# Redesigning a minibinder for a Rhodobacterales glycosyltransferase

The target is a TIGR04283 family arsenosugar biosynthesis glycosyltransferase from Rhodobacterales.

Target sequence: MGKKTTSLELSVIIPVLNGAEDLARCLAQLDGVSQVIVSDGGSADESQEIAGASGAHLVTGLPGRGGQLKRGADIAEMSWVLFLHVDSQLPADWCDQVAGHIATSSAPAAFHLRFDAPGWQARFVAGWANLRSRVFSLPYGDQALLISRDAYDQAGGFEDIPLMEDVALVRRLPRVTLLPGAITTSAQRYTRQGWFTRGRRNFWLLLRYICGARPEDLARAYRQK

Starting binder: MSEEERRREVFREFLREFRRKQKRKAERAKLLGDKDFDPRRDARNNFAKAYEEWEEYWERRNR

Modelled complex:
Amino acid sequence: MGKKTTSLELSVIIPVLNGAEDLARCLAQLDGVSQVIVSDGGSADESQEIAGASGAHLVTGLPGRGGQLKRGADIAEMSWVLFLHVDSQLPADWCDQVAGHIATSSAPAAFHLRFDAPGWQARFVAGWANLRSRVFSLPYGDQALLISRDAYDQAGGFEDIPLMEDVALVRRLPRVTLLPGAITTSAQRYTRQGWFTRGRRNFWLLLRYICGARPEDLARAYRQK
Amino acid sequence: MSEEERRREVFREFLREFRRKQKRKAERAKLLGDKDFDPRRDARNNFAKAYEEWEEYWERRNR
Repeated sequence: MGKKTTSLELSVIIPVLNGAEDLARCLAQLDGVSQVIVSDGGSADESQEIAGASGAHLVTGLPGRGGQLKRGADIAEMSWVLFLHVDSQLPADWCDQVAGHIATSSAPAAFHLRFDAPGWQARFVAGWANLRSRVFSLPYGDQALLISRDAYDQAGGFEDIPLMEDVALVRRLPRVTLLPGAITTSAQRYTRQGWFTRGRRNFWLLLRYICGARPEDLARAYRQK
Repeated sequence: MSEEERRREVFREFLREFRRKQKRKAERAKLLGDKDFDPRRDARNNFAKAYEEWEEYWERRNR
């Protein structure tokens, strides 16, 4: 077992809003990263204290995932950034995968998606998400986007919009490489709403966005049942 | 007090102790003239182990 003697030259950006327990767990997987940035949306819990104690750079502003990601990217110091959701669990060898990708490619990348729920429904929905990522180059934001600063800036970066911030950015990117490791994310929303009902809803929201619907209208529809 | 609130309270104590330890390390590095010590990087590199130790401590105290 080799302990690292050098940092992974990466800025990891984590948006958070009242997610202290998830944030602590997320930060615990990031030793060896050159820069960790926590973009807080105005948390009332221990989120800000945890960011400070862990050695992360803290930026605070209005809540909103697009705006929080943008503010985090604005203070990123490394040539490559990883946008990571606070409830994500990276695969055990994620550092090697990221380092290898950075060394051999200039393309943006994302991990395969996996859920923390048992059962074949979770695997089926993740399989569809991974197929979508592989064939159409449209990874979900919870697949953790790895991207160079050059590519991020060239695409115009994240927009401060209430919904579809990940799709809006990824559509402007060159083909996204799908890394072999799987990132595990929470299945809570799918468990509450039903796996296929939520998948059908997300498909229709995406289609409406592609056909010109405004993010504000989509966000209203998304918040309703 | 719910178990979740008590866990949170014990976690806050963990955070205070971790910060105190990091502060002492930074003060020692300054006294010894260690020009390569970076308090932020050090905290980041040690947080994972400290968090795991706290989880183990919490589980033992609440079995």

Every structure and effect described here is a model's prediction, and none has been tested in the lab.

## The face around target E49 and A24

The first mutant combines L15->R and R19->H in the binder's first helix. L15 rests against target E49 and I50, while R19 lies along E49 and A53 and forms a salt bridge with E49. In comparison to the starting design, our initial baseline, this binder shows a large loss of predicted affinity.

The model cannot place it on the target with confidence, so there are no new contacts to read. Arginine may put a charge where I50 suits a nonpolar neighbor, and histidine, short and mostly neutral, is a poor stand-in for a salt bridge partner. Either could be responsible.

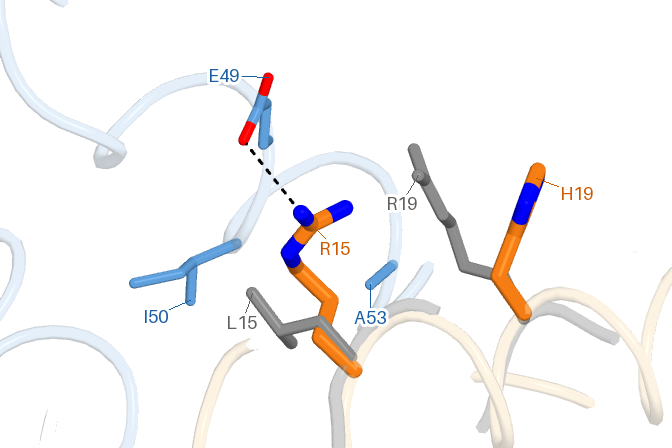
L15->R and R19->H beside target E49, I50 and A53, with old side chains in gray, new ones in orange and target residues in blue. Throughout, dashed lines are the polar contacts of just the one model drawn; only those that persist from model to model count as bonds in the text.

R41->Y and N45->A both fall in the second helix. R41 only grazes target S7, and N45 hydrogen bonds to the backbone of target G32. Carrying these substitutions, the modelled complex appears about as stable as the baseline.

Y41 brushes target T5 and S7, and A45 gives up the hydrogen bond for a faint contact with D31. That bond seems dispensable, perhaps because water can satisfy an exposed backbone group just as well. The baseline stays as it is.

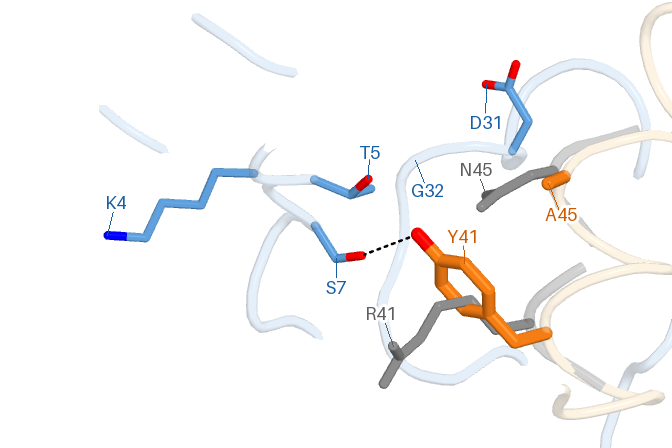
R41->Y and N45->A near target K4, T5, S7, D31 and G32.

F47->E changes a second-helix residue whose ring sits against target A24, L27 and S54. Relative to the baseline, the substitution is predicted to strongly disfavor complex formation.

No reliable bound arrangement emerges. Because this substitution comes alone, the loss belongs to position 47. The likely cost is twofold: a largely nonpolar patch loses its aromatic cover, and a carboxylate would have to shed water with no positive partner to compensate.

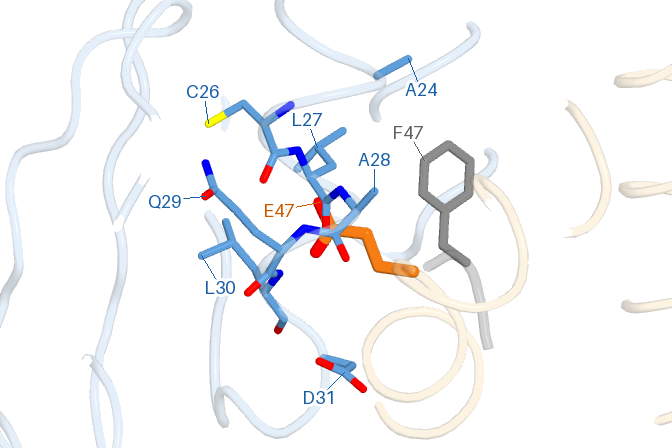
F47->E laid onto the baseline's pose, with target A24, L27, A28 and nearby residues.

R19->K returns to the binder arginine that lies on target E49 and A53 and pairs with the charge of E49. At a glance, the prediction is that it helps binding.

K19 keeps the same packing and the same salt bridge, so the contacts do not explain the gain. Lysine does preserve a positive charge on a long nonpolar stem, and its smaller tip may fit this spot more easily. This mutant becomes the baseline.

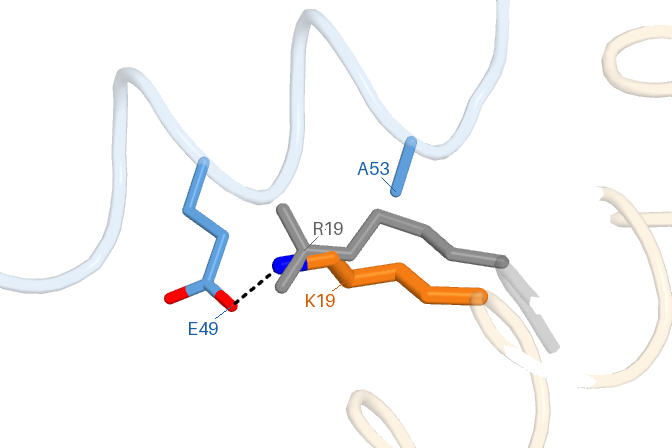
R19->K next to target E49 and A53.

## Around target D31 and G55

The next mutant brings together Q22->R, A48->G and A50->S. Binder Q22 and A50 have no lasting contact with the target, while A48 sits against target A28 and D31. Versus the baseline, it is expected to bind far worse.

The model finds no convincing placement for it. Glycine and serine both favor helices less than alanine does, so having the two close together may loosen the second helix. The arginine could also contribute, and no single substitution can be blamed.

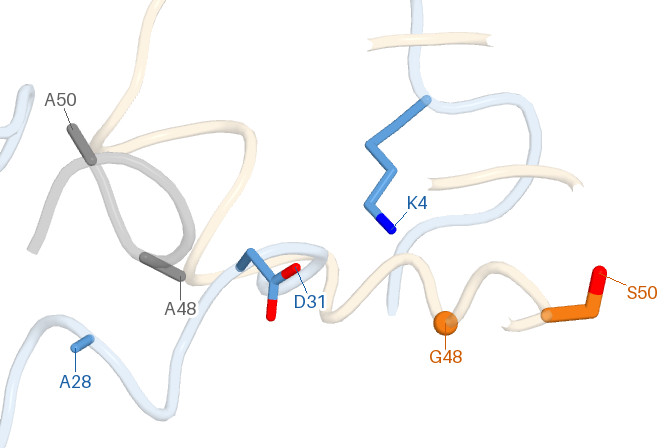
A48->G and A50->S laid onto the baseline's pose, near target K4, A28 and D31.

E13->Q removes a negative charge from a first-helix position that makes no consistent contact with the target. Compared with the baseline, the binder shows essentially no change in predicted affinity.

Q13 stays clear of the target too. Swapping an acid for an amide of similar size probably matters little this far from the interface, and the baseline keeps its glutamate.

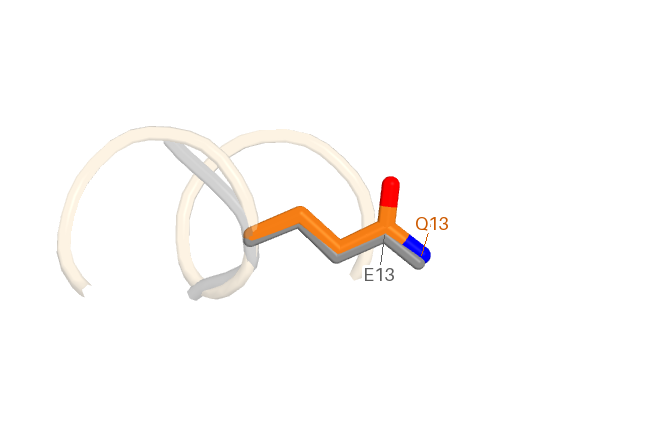
E13->Q, with no target residue close enough to be drawn.

R40->G strips the side chain from a binder residue that lies over target G55 and H57 and hydrogen bonds to the backbone of A56. With this substitution, the computed complex appears less stable than the baseline.

G40 makes only glancing contact with target S54 and G55. Arginine's long stem and hydrogen-donating tip are well suited to reaching exposed backbone, and glycine supplies neither. Added flexibility in the second helix may compound the loss.

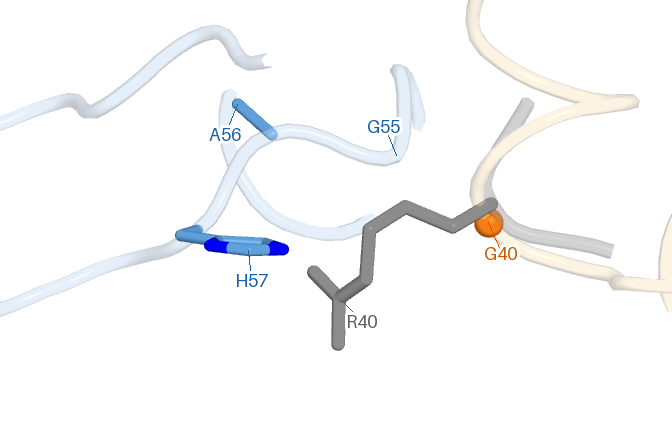
R40->G beside target G55, A56 and H57.

F14->W is paired with A48->G in the following mutant. Binder F14 has no regular contact with the target, and A48 still sits on target A28 and D31. Relative to the baseline, the pair seems to favor complex formation in the model.

W14 also stays off the target, but G48 now makes a backbone hydrogen bond to D31. Binder R40 adds a hydrogen bond to the backbone of target G55. Binder R44 trades its side-chain bonds to the backbone of V33, S34 and G55 for one to L30, which it also leans against.

Removing the methyl group may let the second helix settle closer, while tryptophan may alter packing within the binder. Neither is tested alone, though the result shows that G48 can be tolerated despite its part in the earlier triple mutant. Both substitutions join the baseline.

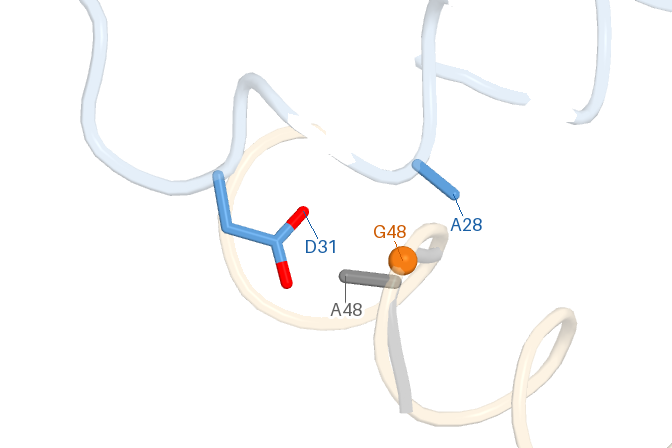
A48->G next to target A28 and D31.

## Target E46, A53 and their neighbors

R12->K alters the binder arginine that rests on target E46 and forms a salt bridge with it. On a quick read, the substitution looks neutral for predicted binding.

K12 reproduces both the packing and the salt bridge, suggesting that either long, positive side chain can serve E46. The benefit of the same swap at position 19 is evidently not a general rule. The baseline retains R12.

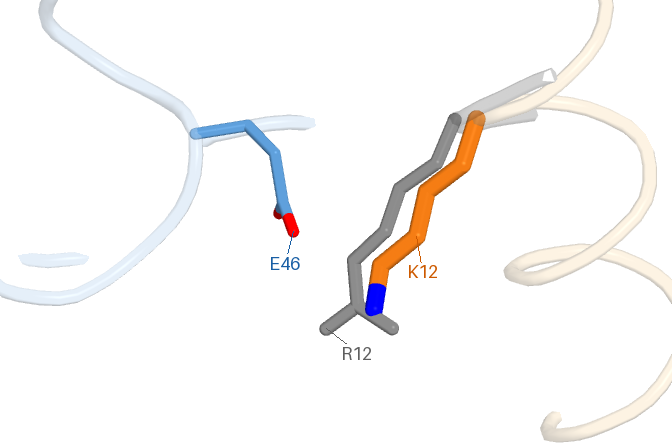
R12->K beside target E46.

N46->I puts a branched, nonpolar side chain at a binder position that just skims target D31. Against the baseline, this mutant is predicted to bind about equally well.

I46 skims D31 in the same way. With so little contact, and no nonpolar partner on offer, isoleucine probably has nothing to gain. It is not carried forward.

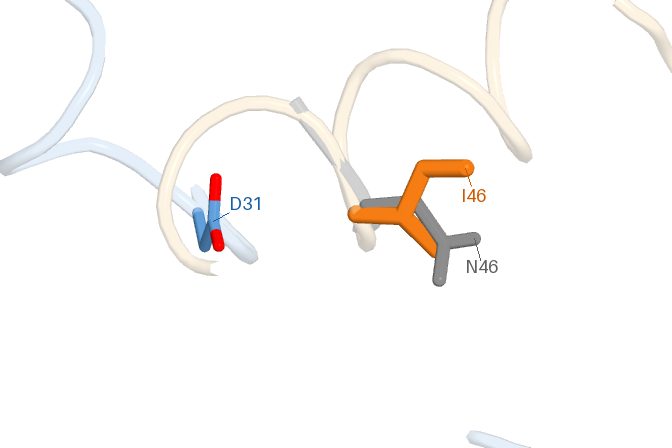
N46->I near target D31.

R12->Q, R40->Y and F47->L arrive together. Binder R12 pairs with target E46, R40 covers G55 and H57 while bonding to the backbone of G55 and A56, and F47 lies on A24, L27 and S54. In comparison to the baseline, the mutant shows a steep drop in computed affinity.

Its position on the target becomes uncertain. Glutamine cannot form a salt bridge, tyrosine lacks arginine's array of hydrogen bond donors, and leucine offers less surface than phenylalanine. The result fits the earlier losses at positions 40 and 47, but it does not show that leucine alone would be harmful.

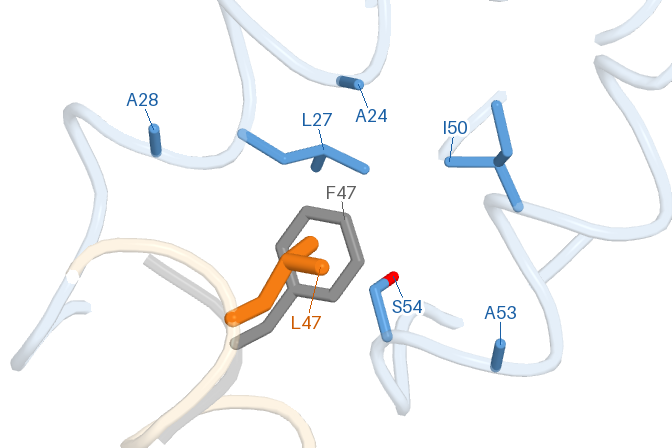
F47->L among target A24, L27, A28, I50, A53 and S54.

F18->W enlarges the binder ring that rests on target A53. Carrying it, the complex is predicted to be about as stable as the baseline.

W18 hydrogen bonds to the backbone of A53, something its indole NH allows and phenylalanine cannot do. The new bond may simply offset the original packing. The baseline keeps F18.

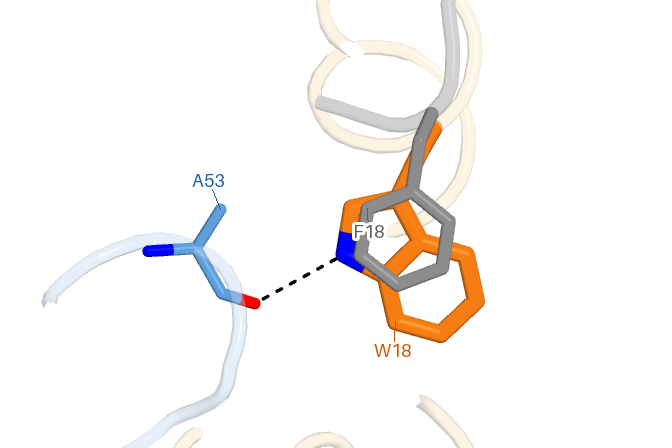
F18->W next to target A53.

## Near target R25 and S54

D38->T changes a binder loop residue with no persistent target contact, and its companion E55->K reverses the charge of a residue that forms a salt bridge with target R25. Relative to the baseline, the two seem to leave modelled complex formation largely unaffected.

Neither new residue engages the target. The salt bridge disappears, but so does a close approach between binder R7 and the similarly charged target R25. These effects may cancel, or the exposed bridge may be worth little to begin with. Neither substitution is kept.

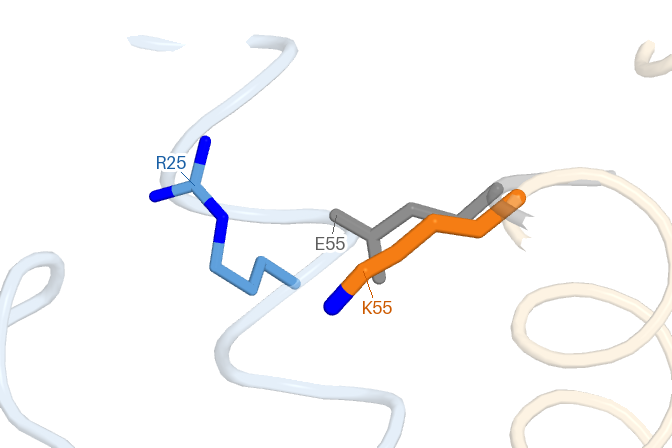
E55->K near target R25.

Another mutant combines E4->A, E52->N and Y57->R. Binder E4 and Y57 make no sustained contact with the target, and E52 only brushes target A28. The short verdict from the model is that the trio helps binding.

The contacts offer no explanation: N52 still brushes A28, and A4 and R57 remain off the interface. Losing two acids and adding an arginine makes the binder more positive, which might suit a site bearing E21, D31, E46 and E49. However, earlier shifts in that direction, including E13->Q, bring no gain. All three substitutions enter the baseline, with the credit unassigned.

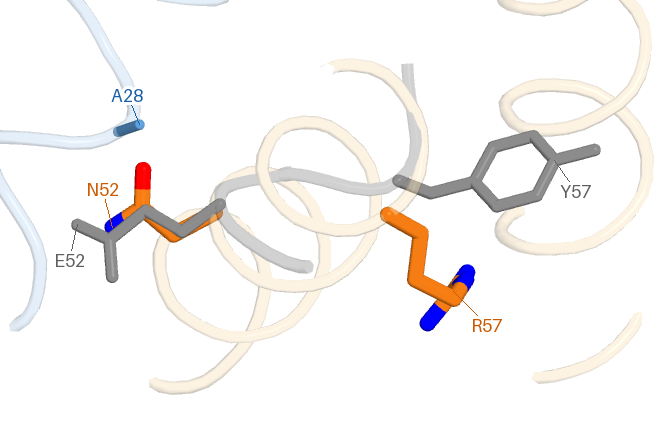
E52->N and Y57->R, with target A28.

A43->F places a large ring where a small binder side chain tucks against target S54. Versus the baseline, the mutant is expected to bind worse.

F43 lies against target G55 instead. Binder F47 picks up contact with target A53, while binder K19 loses it. This shuffle suggests that the ring is too bulky for the space beside S54 and nudges its neighbors out of place. A43 stays.

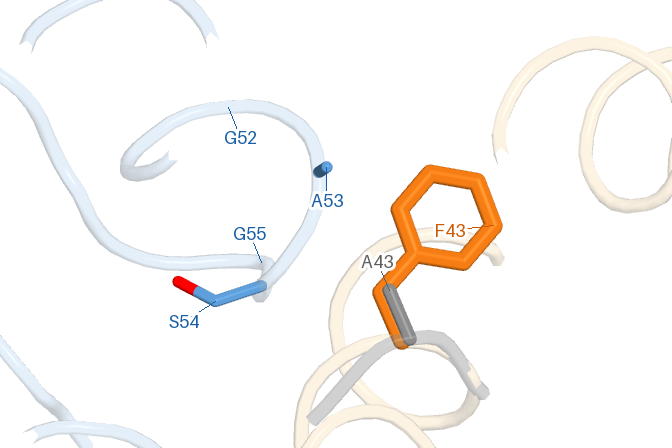
A43->F beside target G52, A53, S54 and G55.

R8->T, F11->D and R44->L span both helices. Binder R8 has no stable target contact, and F11 covers target A24 and I50. R44 lies on V36 and G55, reaches the backbone of L30 with its side chain, and shares a backbone hydrogen bond with S54. Compared with the baseline, this binder shows a large loss of predicted affinity.

T8 and D11 both stay off the target. L44 keeps the packing and the bond to S54 but cannot bond to L30. Elsewhere, binder L15 moves against target I50, while the R7 salt bridge to E21, the A43 contact with S54 and the G48 bond to D31 all vanish. Replacing F11's nonpolar cover with an acid is a plausible cause, although its effect cannot be separated from the others.

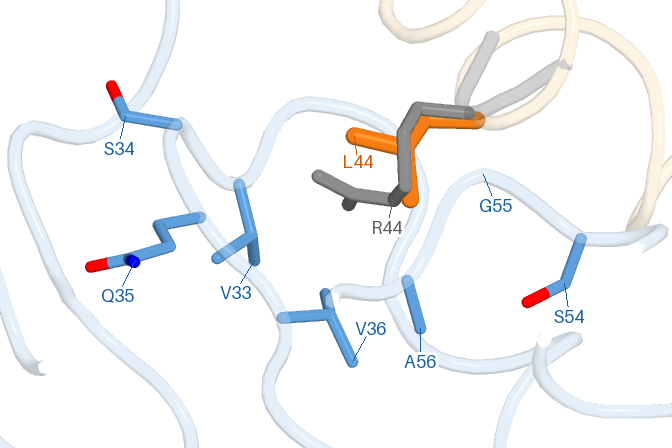
R44->L among target V33, S34, Q35, V36, S54, G55 and A56.

## What this target wants from a binder

The best design overall is the baseline carrying E4->A, F14->W, R19->K, A48->G, E52->N and Y57->R. It is predicted to bind far better than the starting design, and the model is confident in its interface.

Final binder: MSEAERRREVFREWLREFKRKQKRKAERAKLLGDKDFDPRRDARNNFGKAYNEWEERWERRNR

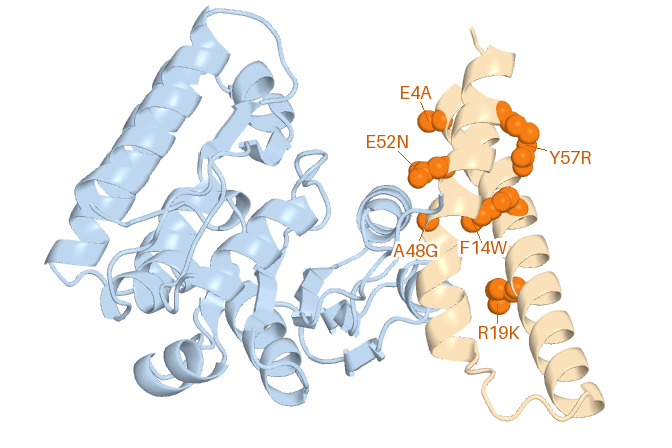
The final complex, with the target in pale blue, the binder in pale orange and side chains that differ from the start as orange spheres.

The predictions favor a nonpolar center, with binder F47 on target A24, L27 and S54, and F11 on A24 and I50. The evidence is most direct for F47, since F11 changes only in company. Binder L15, Y51 and an aromatic residue at 18 extend this surface, though Y51 is never varied.

Around that center, the model favors long, positive side chains: lysine at binder position 19 for target E49, and arginine or lysine at 12 for E46, with the untested R7 meeting E21. Binder R40 and R44 reach exposed target backbone, and R40 has the clearer support. Small residues suit the close approaches, with alanine at 43 and, at least alongside W14, glycine at 48.

The predictions argue against acids in the nonpolar center, bulk at binder position 43 and removing the R40 side chain. Binder positions 13, 38, 41, 45, 46 and 55 appear more forgiving, tolerating the substitutions tried without any predicted gain.